Scientist: The target is 5-hydroxyisourate hydrolase from Orchesella cincta: MASNPLTSHVLDTATGKPAVGIPVTLSKFENDVWRQISRKWAFQDTANRLRWTGWKSDIIEEFTPSKYKLTFETLAYYEGRGEKTFYPYIDVIFEIERSEEHYHVPILLSAYGYSTYRGS

The starting nanobody, numbered sequentially along its chain, is: QVQLQESGGGLVQAGGSLRLSCAASGNISSNDFMGWYRQAPGKEREFVAGIIGADLTVYADSVKGRFTISRDNAKNTVYLQMNSLKPEDTAVYYCAVIRFSSDDGDYVYTYWGQGTQVTVSS

The two are predicted to dock like this:
């Protein structure tokens, strides 16, 4: 079975745990516009483990070299905790040149800061 | 399975320095976050510093400029150099590893050490 070509997660650095329930939208840049491909959430499974987000079935026929965007809807996560955040949402934009590779594009999230990186 | 062994805690005078170490056993990759958290009596556990790979570092505002996190990938060991220590740095310090595995069905695993006590006297 082919590996998942694009994955992500949100780590809440304050707790050291993945942030559950933050919607993540994947978009592809085509014809000078962003086209939404999919919008997903992370869940805890029945073994109380958090599954991270992957887009294998969503992009299997259209994962070509192009610009992509992940939009993390982080505001409601903080509002549900009674906390303020600097970010209404966070966009991470990246360009893929070799669509046969695996890309992991997560964020390390704090209320007033974030970091992102490419993992494998 | 990851096991964590912390060392380097102790009693130190205000203004002094300590270096914490955390050796991780098991398979750790560049995707894995390694970090330090602390818990003072009567307070919730709070983030101190984290590192991914060799040089992507994140610090809590309260320790920036005083603490430095680093990682020795050959030894699977993360270090926390703590300088200019203050009484409010007194806490149990916990090492954490957050492992991201696509081989196990895209799960996230968090591993904690048992903690090491740091006490800063005035």
């Amino acid at each position: 079975m082919a590996s998942n070509p694009l994955t992500s997660h949100v780590l809440d650095t304050a707790t050291g745990k993945p942030a559950v329930g933050i919607p993540v939208t994947l978009s592809k840049f085509e014809n000078d516009v962003w086209r939404q491909i999919s919008r997903k959430w992370a869940f805890q499974d029945t073994a109380n483990r958090l599954r991270w987000t992957g887009w294998k079935s969503d992009i299997i026929e259209e994962f070509t070299p192009s610009k992509y965007k992940l939009t993390f809807e982080t505001l409601a996560y903080y509002e549900g905790r009674g906390e303020k955040t600097f970010y209404p949402y966070i966009d991470v934009i990246f360009e893929i040149e070799r669509s046969e590779e695996h890309y992991h594009v997560p964020i390390l999230l704090s209320a007033y800061g974030y970091s992102t990186y490419r993992g494998s | 399975q990851v096991q964590l062994q912390e060392s380097g805690g102790g009693l130190v005078q205000a203004g002094g320095s300590l270096r914490l170490s955390c050796a991780a056993s098991g398979n750790i990759s560049s995707n894995d976050f390694m970090g330090w958290y602390r818990q003072a009596p009567g307070k919730e556990r709070e983030f101190v510093a984290g590192i991914i790979g060799a040089d992507l570092t994140v610090y809590a505002d309260s320790v920036k400029g005083r603490f430095t996190i680093s990682r020795d990938n050959a030894k699977n060991t993360v270090y926390l150099q703590m300088n200019s220590l203050k009484p409010e740095d007194t806490a149990v310090y916990y090492c954490a590893v957050i492992r991201f595995s696509s081989d196990d069905g895209d799960y996230v695993y968090t591993y904690w050490g048992q903690g090491t006590q740091v006490t800063v006297s005035s």

Colleague: All structures and outcomes here are computed predictions, untested by experiment.

Scientist: What happens with the binder swaps I52V and S102T?

Colleague: I52, in CDR2, touches target L108 and Y117; S102, in CDR3, has no lasting contact. The variant comes out ahead in the prediction and becomes the parent sequence. V52 keeps only Y117 and T102 gains nothing, so contacts don't explain the improvement.

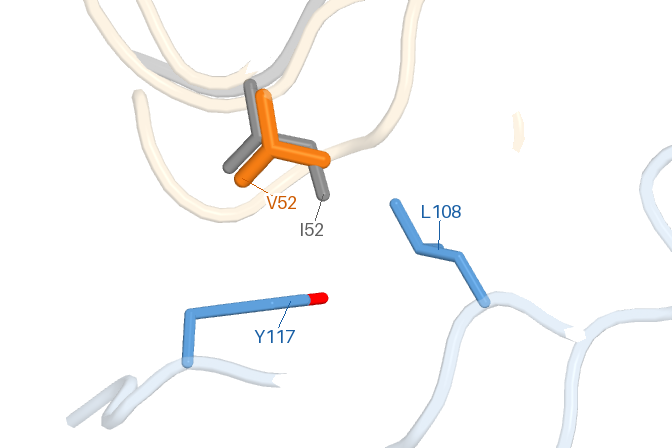
I52V beside target L108 and Y117, with the old side chain gray, the new one orange and target residues blue. Each close-up shows one of several predicted models, with close polar atoms joined by dashes; the text counts only contacts that most of the models share.

Scientist: And Y107N, in CDR3?

Colleague: Y107 lies against target R49 and R51, hydrogen-bonding to R51 and, through its backbone, W52. This one falls behind. N107 retains R49 and the R51 bond, but binder V108 loses its backbone bond to target L50. The ring probably helps position this stretch.

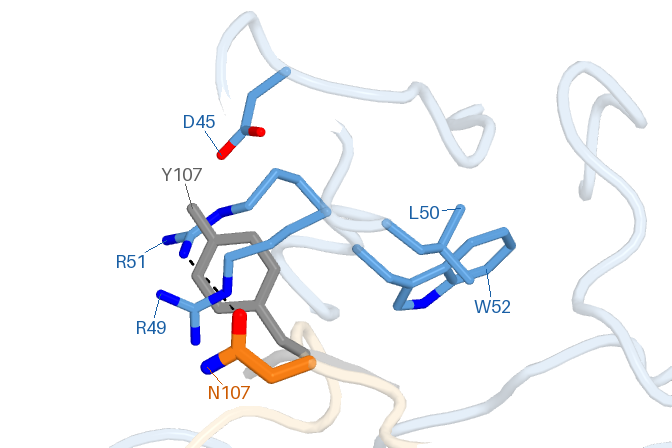
Y107N with target R49, L50, R51 and W52.

Scientist: What about D103G with D106P, both in CDR3?

Colleague: D103 has no regular partner, while D106 hydrogen-bonds to target N4 and pairs backbones with W52. The variant lands far behind, with no reliable placement. Proline lacks an amide hydrogen and might disrupt that pairing, though either swap could be responsible.

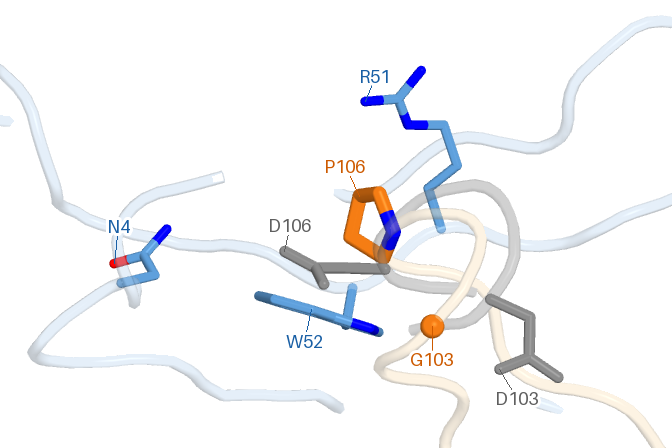
D106P and D103G with target N4, R51 and W52.

Scientist: Suppose we combine L56Y and F100Y?

Colleague: L56, in CDR2, rests against target Y117, and F100, in CDR3, against target W52. The prediction puts this far behind and cannot settle how it docks. Either larger side chain might crowd the interface.

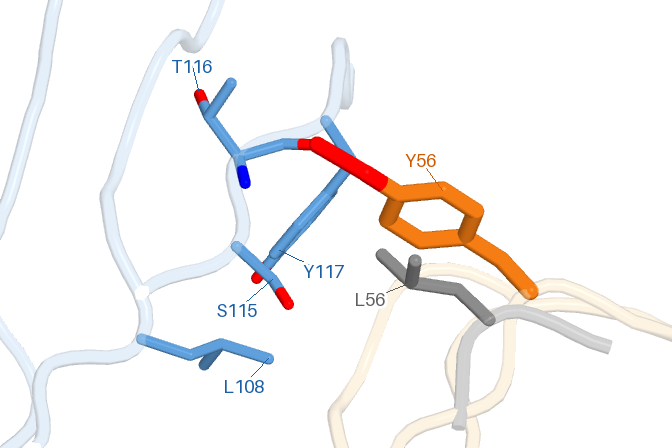
L56Y with target L108, S115 and Y117.

Scientist: How about I98T with D106P?

Colleague: I98, in CDR3, touches target L11 and G16; D106 engages target N4 and W52. The pair comes out far behind, its position uncertain. Proline is again a suspect, but so is placing a polar threonine beside leucine.

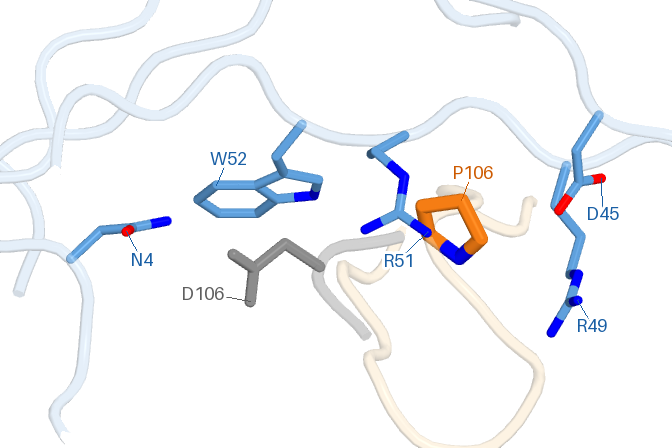
D106P, laid onto the parent's pose, with target N4, R51 and W52.

Scientist: And L56P alone?

Colleague: This replaces the leucine against target Y117. It finishes far behind, without a dependable docking arrangement. Proline may distort CDR2 as well as shorten its hydrophobic reach.

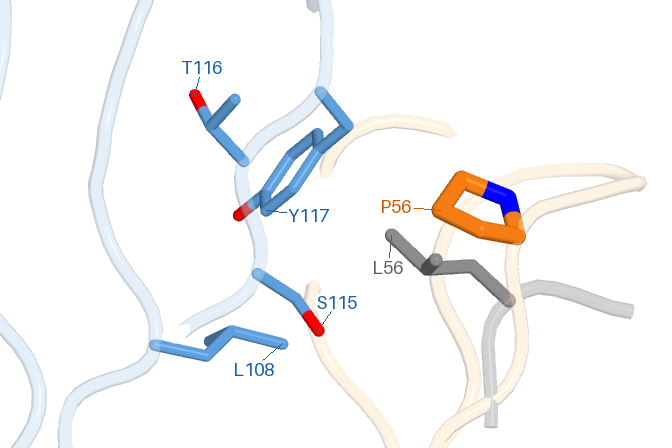
L56P with target L108, S115 and Y117.

Scientist: What does V52I with F100Y do?

Colleague: V52 contacts target Y117, and F100 contacts target W52. The variant drops far behind and cannot be placed reliably. The starting design docked with I52, so suspicion falls on the added hydroxyl of Y100, although that swap isn't isolated.

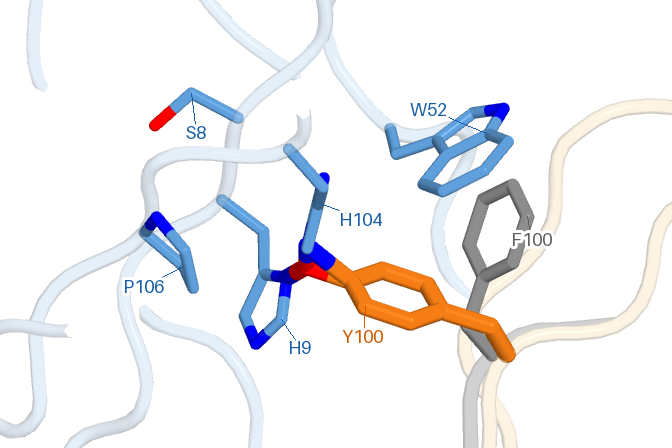
F100Y with target H9, W52 and H104.

Scientist: What of V58R with I98V?

Colleague: V58, in CDR2, only grazes target L108 and S115, while I98 meets target L11 and G16. This comes out ahead, and both swaps enter the parent sequence. R58 hydrogen-bonds to target S110, V98 keeps L11, and binder L56 gains target S115. Arginine's longer reach plausibly helps, but the credit can't be divided.

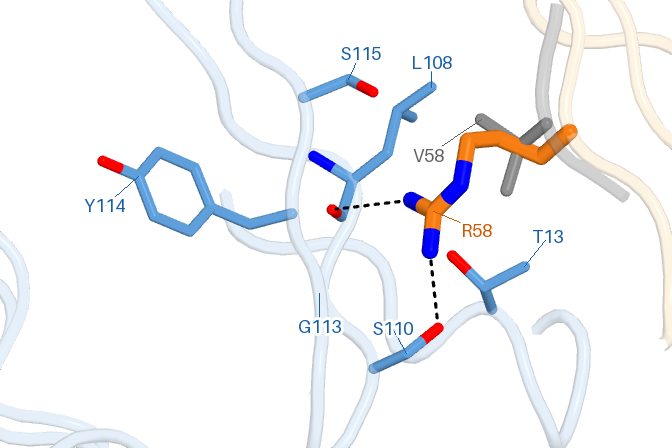
V58R with target L108, S110 and S115.

Scientist: And D103G with V108A?

Colleague: D103 still lacks a consistent partner. V108, in CDR3, nestles against target H9, P18 and W52 and pairs backbones with L50. The result is far behind, with no trustworthy placement. Alanine may underfill that patch, or glycine may loosen the loop.

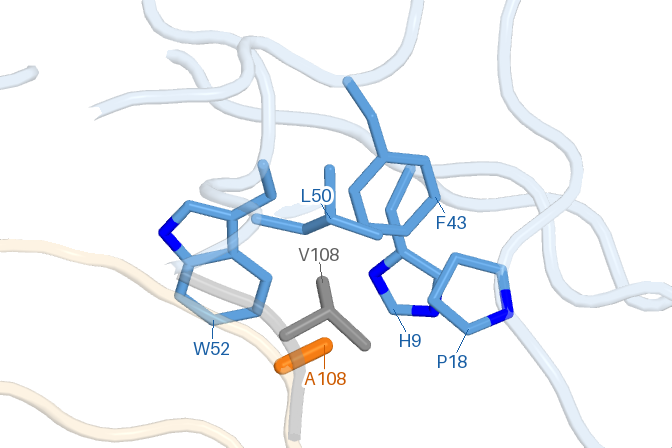
V108A with target H9, P18, L50 and W52.

Scientist: What does D103G do by itself?

Colleague: It removes a side chain with no stable hold on the target. The variant comes out far behind. G103 merely brushes target M1; binder F100 gains target H9, but binder F33 and L56 lose target L108 and S115, respectively. Aspartate may support the loop's shape. This swap could account for both earlier pairs containing it.

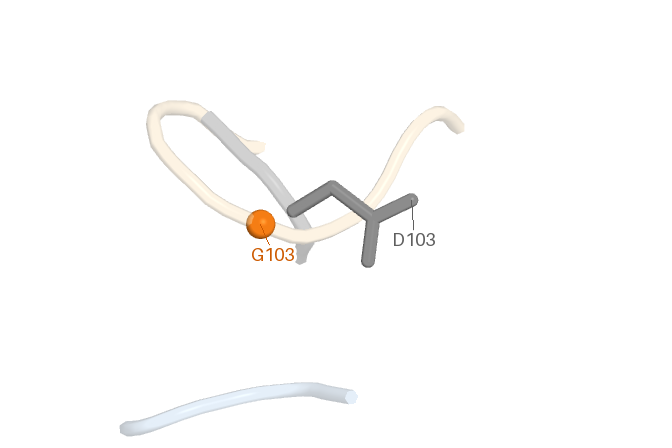
D103G, with no target residue near enough to draw.

Scientist: And D106P together with V108A?

Colleague: D106 and V108 pair backbones with target W52 and L50, respectively. Changing both leaves the variant far behind, its docking unresolved. Disturbed pairing along that target strand is plausible, but neither swap can be singled out.

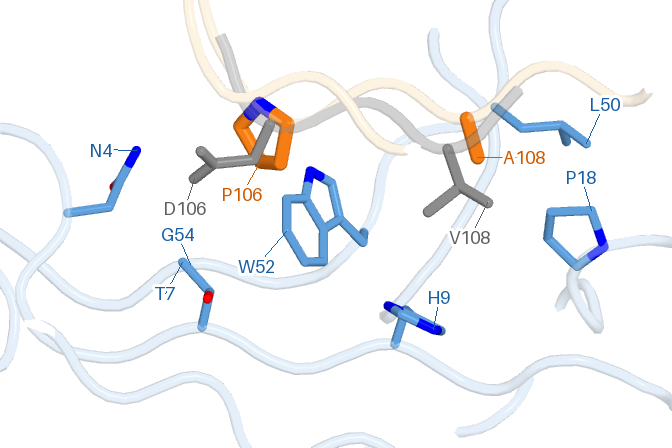
D106P and V108A with target N4, H9, P18, L50 and W52.

Scientist: How does F33W, in CDR1, fare?

Colleague: F33 sits against target L11 and L108. The prediction comes out about level, so the parent sequence keeps phenylalanine. W33 holds both contacts and adds target T13, but binder Y107 and V108 lose contact with target L50 and W52, respectively. Gains and losses may cancel.

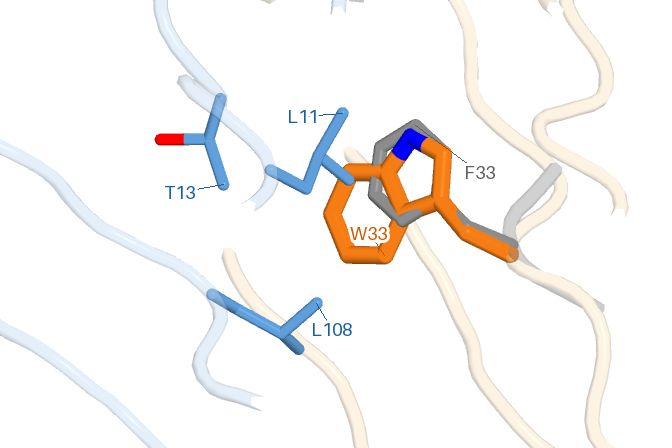
F33W with target L11, T13 and L108.

Scientist: What about Y109E, in CDR3?

Colleague: Y109 leans on target R49 and hydrogen-bonds to it. The variant moves ahead and becomes the parent sequence. E109 forms a salt bridge with R49 and touches target N48, while binder D104 gains a backbone bond to target R51. Pairing opposite charges probably outweighs the contacts that binder Y107 and V108 give up.

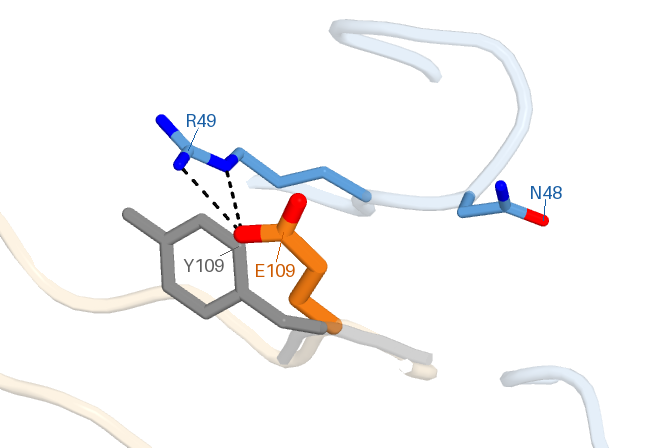
Y109E with target N48 and R49.

Scientist: And D106F?

Colleague: D106 hydrogen-bonds to target N4, and touches and pairs backbones with W52. This swap comes out far behind. F106 preserves the pairing and touches both residues, but the N4 bond disappears. Binder N31 and W112 also lose target G119 and G16, respectively. The site seems to suit a small polar side chain, with backbone pairing alone insufficient.

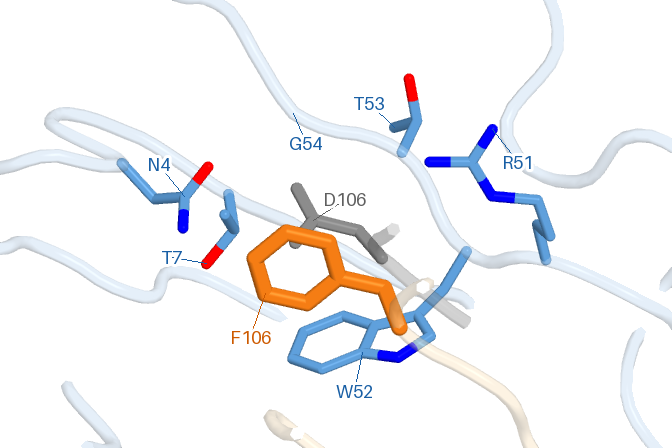
D106F with target N4, R51 and W52.

Scientist: What happens with V52H?

Colleague: V52 rests against target Y117. The prediction places histidine far behind. H52 keeps that contact and even adds a hydrogen bond to it, while binder N31 loses target G119 and binder D106 loses its packing against target W52. The local contacts don't explain the drop; perhaps the polar ring shifts the binder's seating.

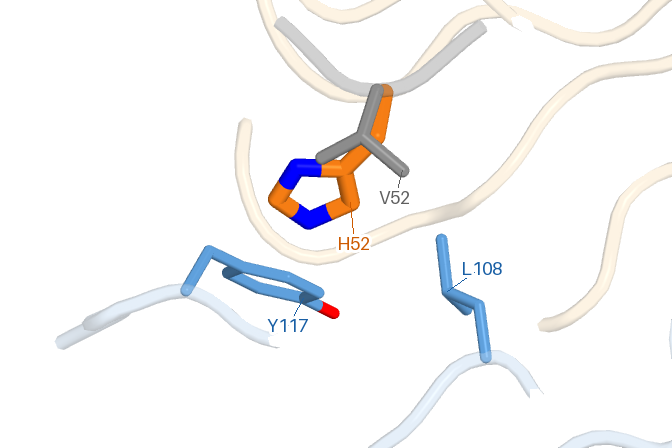
V52H with target L108 and Y117.

Scientist: Which design is best overall?

Colleague: The one carrying I52V, V58R, I98V, S102T and Y109E. It comes out far ahead of the start, with moderate confidence in its predicted interface: QVQLQESGGGLVQAGGSLRLSCAASGNISSNDFMGWYRQAPGKEREFVAGIVGADLTRYADSVKGRFTISRDNAKNTVYLQMNSLKPEDTAVYYCAVVRFSTDDGDYVETYWGQGTQVTVSS

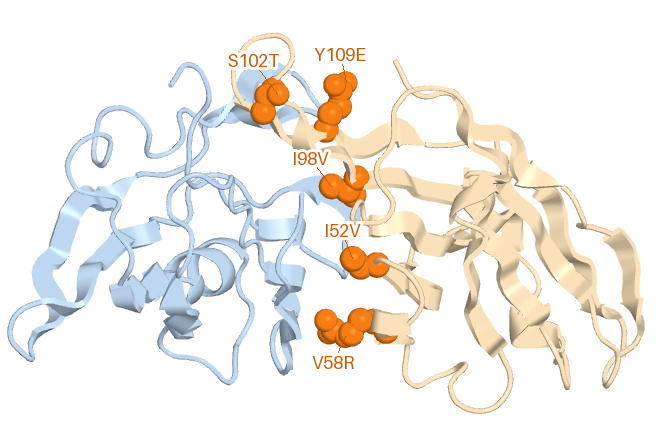
The final complex, with the target pale blue, the binder pale orange and side chains that differ from the start as orange spheres.

Scientist: So what does this target want from a binder?

Colleague: The predictions favor a CDR3 that runs along the target's strand, with binder D106, V108 and T110 pairing backbones with target W52, L50 and N48. Along that stretch, they prefer aspartate at 106 for target N4, tyrosine at 107 against target R49 and R51, and glutamate at 109 for R49's charge, with valine at 108 covering target H9 and P18.

They also favor hydrophobic cover for target L11, L108 and Y117: an aromatic at binder position 33, and aliphatic side chains at 52, 56 and 98. Binder R58 reaches target S110, while framework Y37, F47 and W112 meet target T13 through G16, though those framework positions go untested.

In the binder, the predictions argue against proline at 56, histidine at 52, phenylalanine at 106 and asparagine at 107. Glycine at 103 is costly too, even though that position makes no lasting contact. F100Y, D106P and V108A warrant caution, but appear only alongside other swaps.